Biochemist: The target is a Clostridium protein of the UPF0102 family, SAMN04488528_102349, or possibly one domain of it.

Target sequence: MKQHFNKSIGFYGESLACTILKSNGYKLLERNFSCKFGEIDIIALKDHILCFIEVKTRTSSKYGFPCESINYYKQKKLGRLAQFYVIKKGLTNHFLRFDALEIFLNSIDNNYDFNLIENAIYF

Starting minibinder: QNPIKNFKEVVVEFGDSIYRERKEEEDVKEEVKRLKKYLDEYRSGKVDIRKVRKALLKVYDKVYQ

Backbone model:
Amino acid sequence: MKQHFNKSIGFYGESLACTILKSNGYKLLERNFSCKFGEIDIIALKDHILCFIEVKTRTSSKYGFPCESINYYKQKKLGRLAQFYVIKKGLTNHFLRFDALEIFLNSIDNNYDFNLIENAIYF
Amino acid sequence: QNPIKNFKEVVVEFGDSIYRERKEEEDVKEEVKRLKKYLDEYRSGKVDIRKVRKALLKVYDKVYQ
Repeated sequence: MKQHFNKSIGFYGESLACTILKSNGYKLLERNFSCKFGEIDIIALKDHILCFIEVKTRTSSKYGFPCESINYYKQKKLGRLAQFYVIKKGLTNHFLRFDALEIFLNSIDNNYDFNLIENAIYF
Repeated sequence: QNPIKNFKEVVVEFGDSIYRERKEEEDVKEEVKRLKKYLDEYRSGKVDIRKVRKALLKVYDKVYQ
């Protein structure tokens, strides 16, 4: 039961992230992009900026600080992933940005809140 | 906002980084030499950024198979 509950929350959180981002002016390009430098949950465009977005879904019973868990090593890997994506796709007219989306999900009643942090990481 | 870099800057910085990390690796030595050559030619105005991009992707495919 716990394992199925966690999978359902993860899937729902990802779907909800897409809805939240679209409502906040993002045009989604890719989900769950992976390469040899790492992974990113969502890549999207907003205001001509190419945004690389990490999504964290938490239950409403507890929450931590937004984006605090992204350490220096992961930040460097994300920077290389972003550069690679731009190079691979030939995206010539964009600046890059890292954003974070926290979703606080009440697992009992499907209510949620969110915190969208633009420019969560500099690279 | 604090955008990082434009495309040309991204390609050059990534290319320089790959050269620094891999220039002593025998199995990719020729690909890395070619990348360096095109980076230098781009800086001197002899080739455009697309040539550097192609050379960079070739090194990537070889190094990160």

Where is the site?

Structural biologist: The binder's first and third helices meet a target helix bearing Arg80, Gln83, Phe84, Val86, Ile87 and Lys88, plus the loops around Phe37 and Thr92. All structures and outcomes here are computed, not measured.

Biochemist: The first candidate mutates the binder's Gln1 to Asn and Leu57 to Phe. What happens?

Structural biologist: It is predicted to destabilize the complex greatly, leaving no reliable pose. Gln1 only grazes the target, but Leu57, in helix 3, rests on target Ile87, where a rigid ring may not fit.

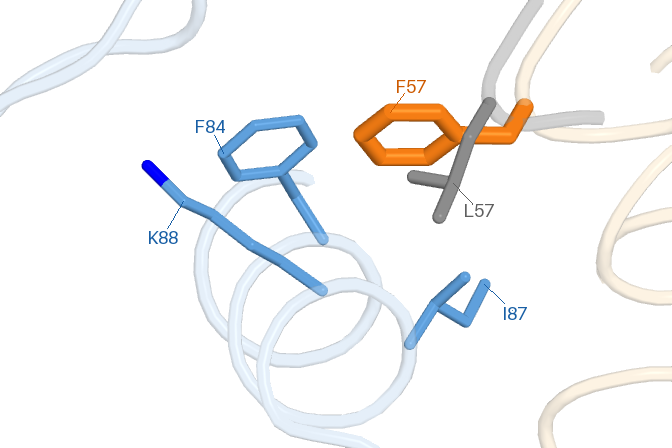
Leu57 to Phe near target Phe84, Ile87 and Lys88, with the old side chain gray, the new one orange and target residues blue. The close-ups each come from a single predicted structure, whose polar contacts are dashed; some don't hold up in repeat predictions, and the text doesn't count them.

Biochemist: What about Ile18 to Leu with Leu56 to Lys?

Structural biologist: That is computed to be unfavorable, with an uncertain placement. Ile18, in helix 1, merely brushes target Arg80. Leu56 covers target Ile87, and a charged lysine probably suits that greasy surface poorly.

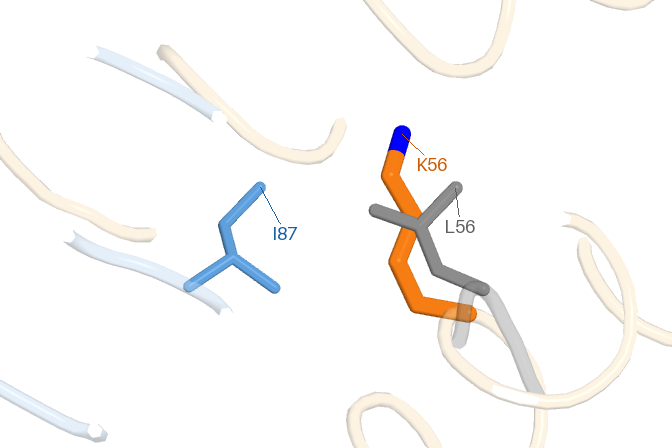
Leu56 to Lys beside target Ile87, with the variant overlaid on the earlier pose.

Biochemist: And Val10 to Ile with Leu56 to Ile?

Structural biologist: These are predicted to stabilize the complex greatly, and both enter the running best. Each isoleucine keeps its predecessor's contact with target Ile87, and Ile10 still touches Gln83. Binder Ser17 gains a hydrogen bond to target Arg80 and Ile18 reaches target Phe37, while Val11 and Leu57 leave Ile87. Subtle hydrophobic reshaping may seat the helices better, though neither mutation can take the credit alone.

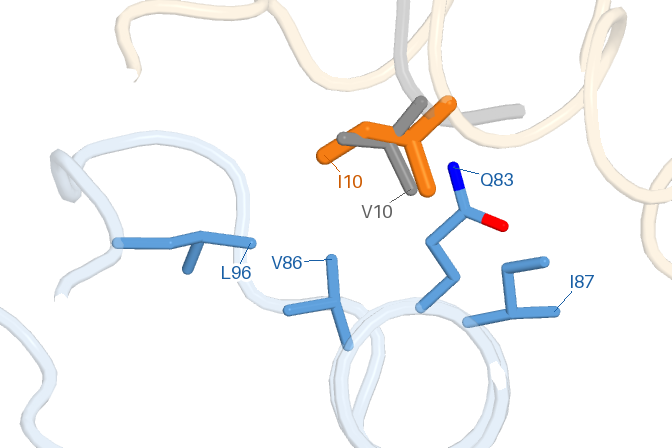
Val10 to Ile among target Gln83, Val86, Ile87 and Leu96.

Biochemist: From there, Phe7 to Met, Ile10 to Val and Leu57 to Val?

Structural biologist: The trio is computed to be strongly unfavorable and gives no dependable pose. Phe7, in helix 1, lies against target Val86, Gly90 and Thr92, Ile10 against Gln83 and Ile87, and Leu57 now against Lys88. Shrinking all three plausibly loosens the packing.

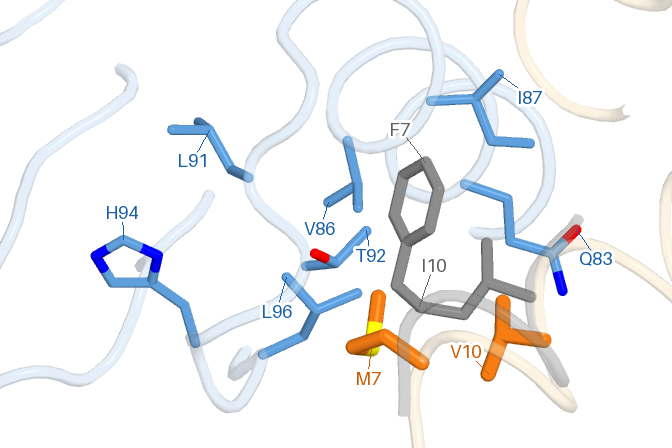
Phe7 to Met and Ile10 to Val near target Gln83, Val86, Ile87 and Thr92.

Biochemist: How does Pro3 to Lys with Phe7 to Leu fare?

Structural biologist: It is predicted to destabilize the complex severely, with no settled placement. Pro3, at the start of helix 1, has no lasting contact to lose, so I suspect Phe7: leucine lacks the flat face that can lie over target Gly90.

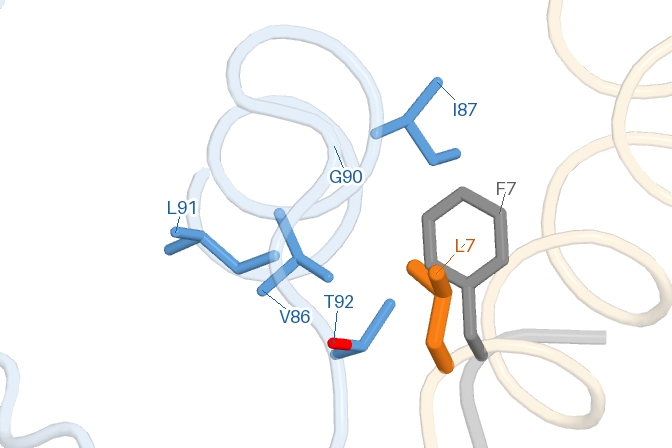
Phe7 to Leu beside target Val86, Ile87, Gly90, Leu91 and Thr92.

Biochemist: Pro3 to Arg with Tyr42 to Phe?

Structural biologist: Predicted stability is essentially unchanged, so neither is kept. Arg3 skims target Leu96 and Phe123, and binder Phe7 adds target Leu91. Position 42, in helix 2, stays off the interface with either ring.

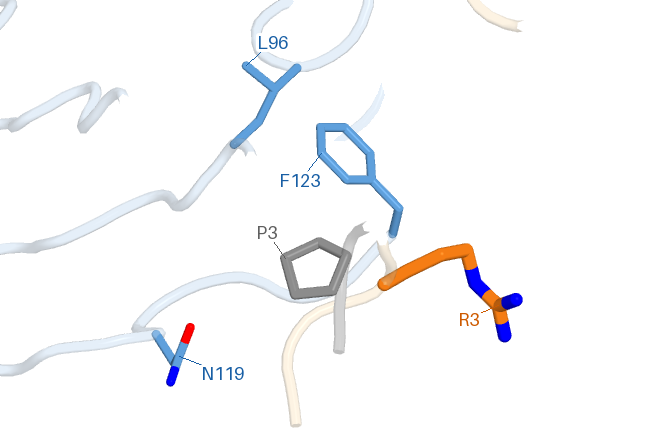
Pro3 to Arg near target Leu96, Asn119 and Phe123.

Biochemist: Suppose Pro3 goes to Tyr and Tyr60 to Arg.

Structural biologist: The result is computed to be highly unfavorable, and the pose becomes unreliable. Tyr60, in helix 3, nestles against target Lys36, Phe37 and Phe84 and hydrogen-bonds to the Lys36 backbone. Arginine removes the ring and brings positive charge near a lysine, which likely matters more than the change at peripheral Pro3.

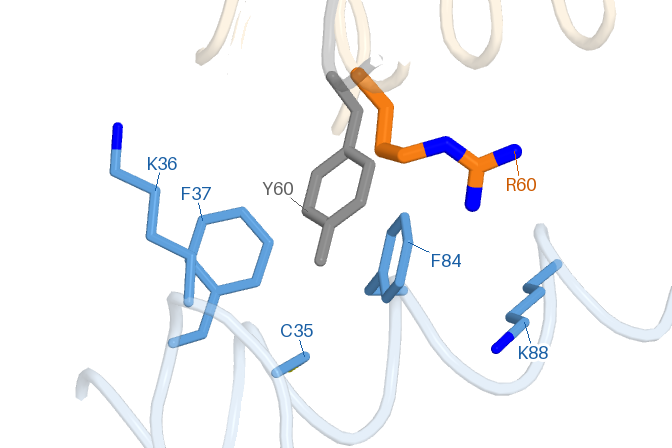
Tyr60 to Arg among target Lys36, Phe37, Phe84 and Lys88.

Biochemist: What of Glu13 to Lys with Phe14 to Tyr?

Structural biologist: Together they are predicted to destabilize the complex sharply, with no clear pose. In helix 1, Glu13 hydrogen-bonds to target Gln83, and Phe14 sits among target Phe37, Arg80, Gln83, Phe84 and Ile87. Lysine could repel Arg80, and tyrosine may bury an unpartnered hydroxyl.

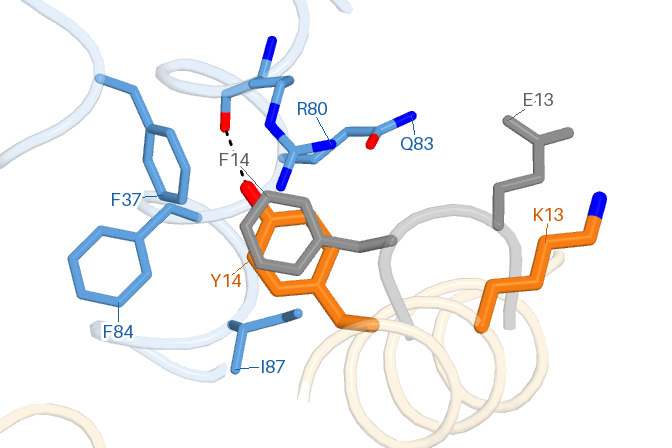
Phe14 to Tyr and Glu13 to Lys near target Phe37, Arg80, Gln83, Phe84 and Ile87.

Biochemist: Phe7 to Met, Phe14 to Thr and Tyr60 to Ala?

Structural biologist: This candidate is computed to be very unfavorable and has no trustworthy placement. It strips away the rings covering target Val86, Ile87, Phe37 and Phe84. Threonine and alanine are presumably too small to replace that surface.

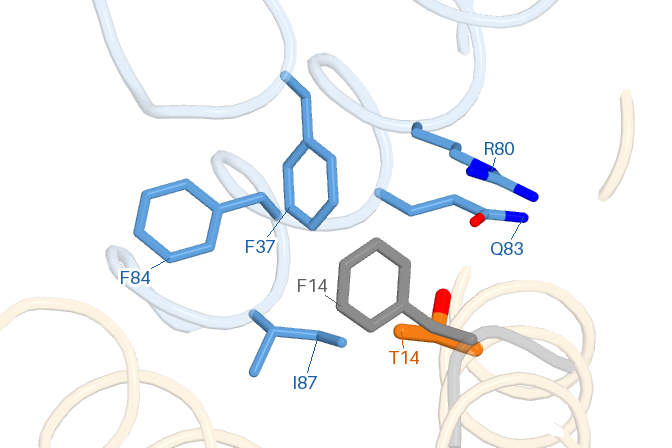
Phe14 to Thr facing target Phe37, Arg80, Gln83, Phe84 and Ile87.

Biochemist: How about Arg53 to Asn and Tyr64 to Trp, both in helix 3?

Structural biologist: They are predicted to destabilize the complex greatly, leaving the pose in doubt. Arg53 hydrogen-bonds to the backbone of target Ile87 and Lys88, which asparagine may be too short to reach. Tyr64 leans on target Lys36, where tryptophan might be too bulky.

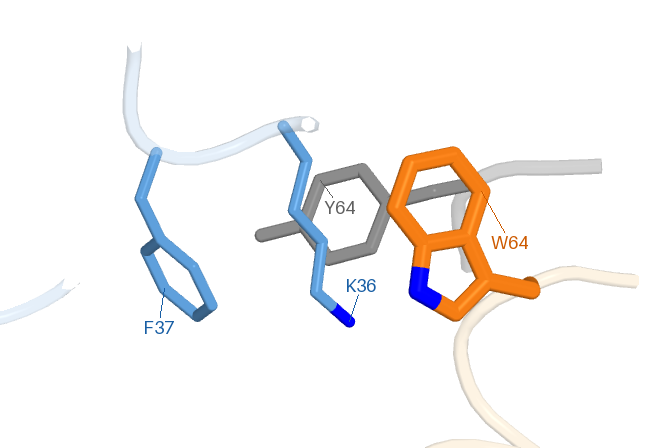
Tyr64 to Trp beside target Lys36 and Phe37.

Biochemist: Ile4 to Leu, Phe14 to Leu and Tyr60 to Glu?

Structural biologist: That combination is computed to be strongly unfavorable, although it still docks. Leu4, early in helix 1, keeps the contact with target Phe95. Leu14 holds target Gln83, Phe84 and Ile87 but misses Phe37 and Arg80. Glu60 retains the tyrosine's neighbors without its backbone hydrogen bond, and its charge probably sits badly against phenylalanines. Binder Phe7 and Val11 gain target Ile87 as Ile56 loses it.

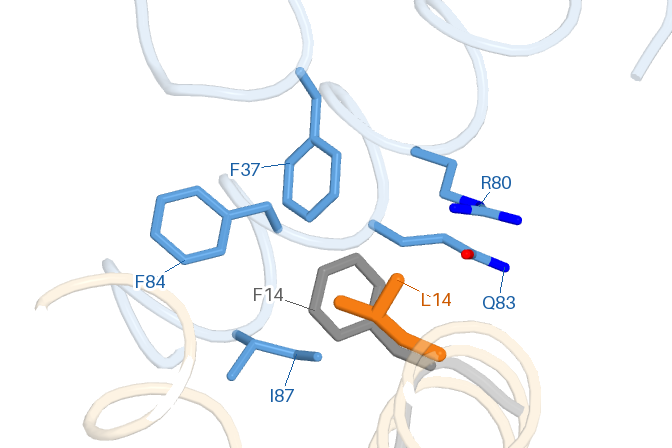
Phe14 to Leu among target Phe37, Arg80, Gln83, Phe84 and Ile87.

Biochemist: And Ile4 to Val with Ile18 to Lys?

Structural biologist: The pair is predicted to destabilize the complex severely, with no firm pose. Ile4 touches target Phe95 and Ile18 touches target Phe37. Shortening one and charging the other may weaken hydrophobic contact at both ends of helix 1.

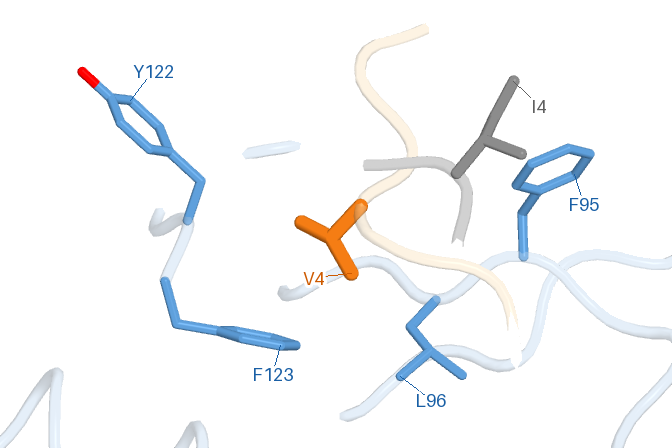
Ile4 to Val near target Phe95, Leu96, Tyr122 and Phe123.

Biochemist: What follows from Glu13 to Asp with Ser17 to Tyr?

Structural biologist: This is computed to be favorable, and both join the running best. Asp13 keeps the hydrogen bond to target Gln83 and adds a salt bridge to Arg80. Tyr17 trades serine's hydrogen bond to Arg80 for packing against it and Phe37. Binder Phe7 gains target Leu91, and Leu57 regains Ile87. Those gains seem to outweigh the costs: Ile18 leaves Phe37, Glu21 loses its salt bridge to Arg80, and binder Arg20 ends up near that like charge.

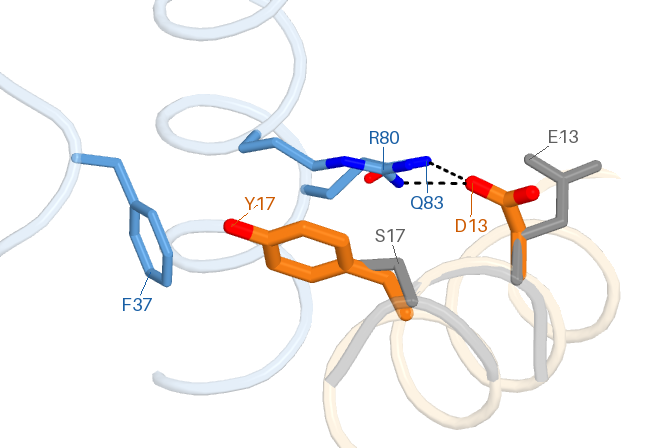
Ser17 to Tyr and Glu13 to Asp with target Phe37, Arg80 and Gln83.

Biochemist: On that background, Ile4 to Gln and Phe7 to Asn?

Structural biologist: They are predicted to destabilize the complex greatly, and the placement is unsure. Ile4 has no persistent contact by now, whereas Phe7 covers target Val86, Gly90, Leu91 and Thr92. A small polar amide is probably a poor match for that largely nonpolar patch.

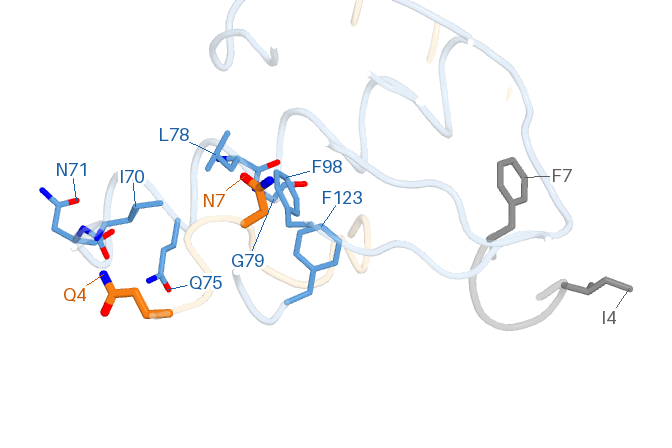
Phe7 to Asn and Ile4 to Gln, overlaid on the earlier pose, with target Ile70, Gln75, Leu78 and Phe98 among the residues drawn.

Biochemist: Asn6 to Leu, Glu24 to Gly and Val63 to Ala?

Structural biologist: The set is predicted to stabilize the complex, and all three pass into the running best. Asn6, in helix 1, had no stable partner, while Leu6 rests on target Phe95. Binder Pro3 gains target His94, Ile4 forms a backbone hydrogen bond with Thr92, and Val11 returns to Ile87, though Ile10 loses a contact with Val86. Leucine against a ring is the likeliest cause, but it isn't isolated. Positions 24, in a loop, and 63, in helix 3, stay off the target, so contacts don't explain any part they play.

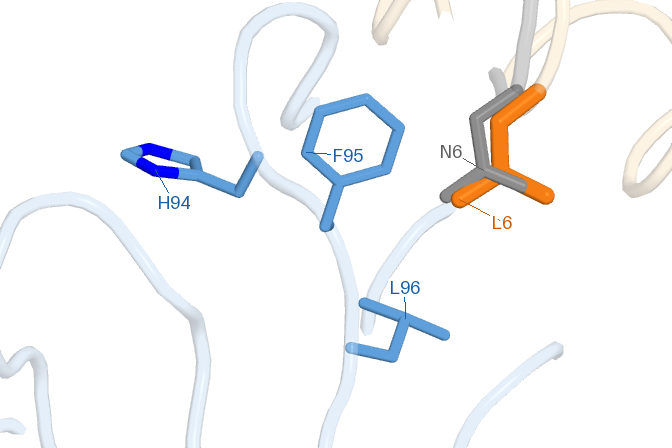
Asn6 to Leu beside target His94, Phe95 and Leu96.

Biochemist: What about Gln1 to Asn with Phe14 to Tyr?

Structural biologist: That is computed to be very unfavorable, with no convincing pose. Gln1 now touches target Phe95, and shortening it could cost that contact. Tyr14 accompanies a large setback again, suggesting that the pocket between target Phe37, Phe84 and Ile87 has little room for a hydroxyl.

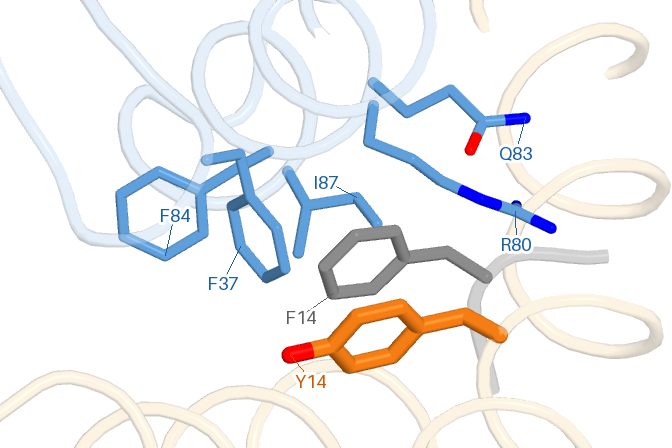
Phe14 to Tyr, overlaid on the earlier pose, near target Phe37, Arg80, Gln83, Phe84 and Ile87.

Biochemist: Which design is best overall?

Structural biologist: The one carrying Leu6, Ile10, Asp13, Tyr17, Gly24, Ile56 and Ala63. It is predicted to form a far more stable complex than the starting design, with a confidently modelled interface.

Final sequence: QNPIKLFKEIVVDFGDYIYRERKGEEDVKEEVKRLKKYLDEYRSGKVDIRKVRKAILKVYDKAYQ

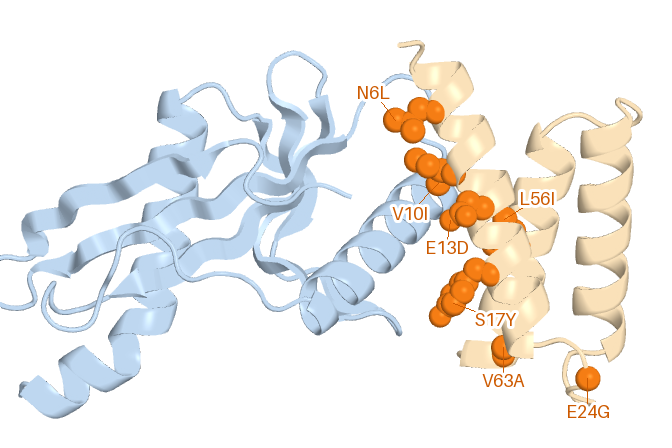
The final complex, with the target pale blue, the binder pale orange and side chains that differ from the start as orange spheres.

Biochemist: So what does this target want from a binder?

Structural biologist: The predictions favor a hydrophobic center with polar anchors around it, though mutations always came in groups, so individual roles are inferred. On the binder, that means phenylalanine at 7 over target Val86 and Gly90, phenylalanine at 14 and tyrosine at 60 against Phe37 and Phe84, and branched aliphatic side chains at 10, 56 and 57 around Ile87. They also favor Asp13 and Tyr17 beside target Arg80, Leu6 on Phe95, Arg53 reaching the target backbone and Tyr64 on Lys36. They disfavor shrinking or adding polarity to the rings at 7 and 14, replacing Tyr60, and putting lysine at 13, 18 or 56.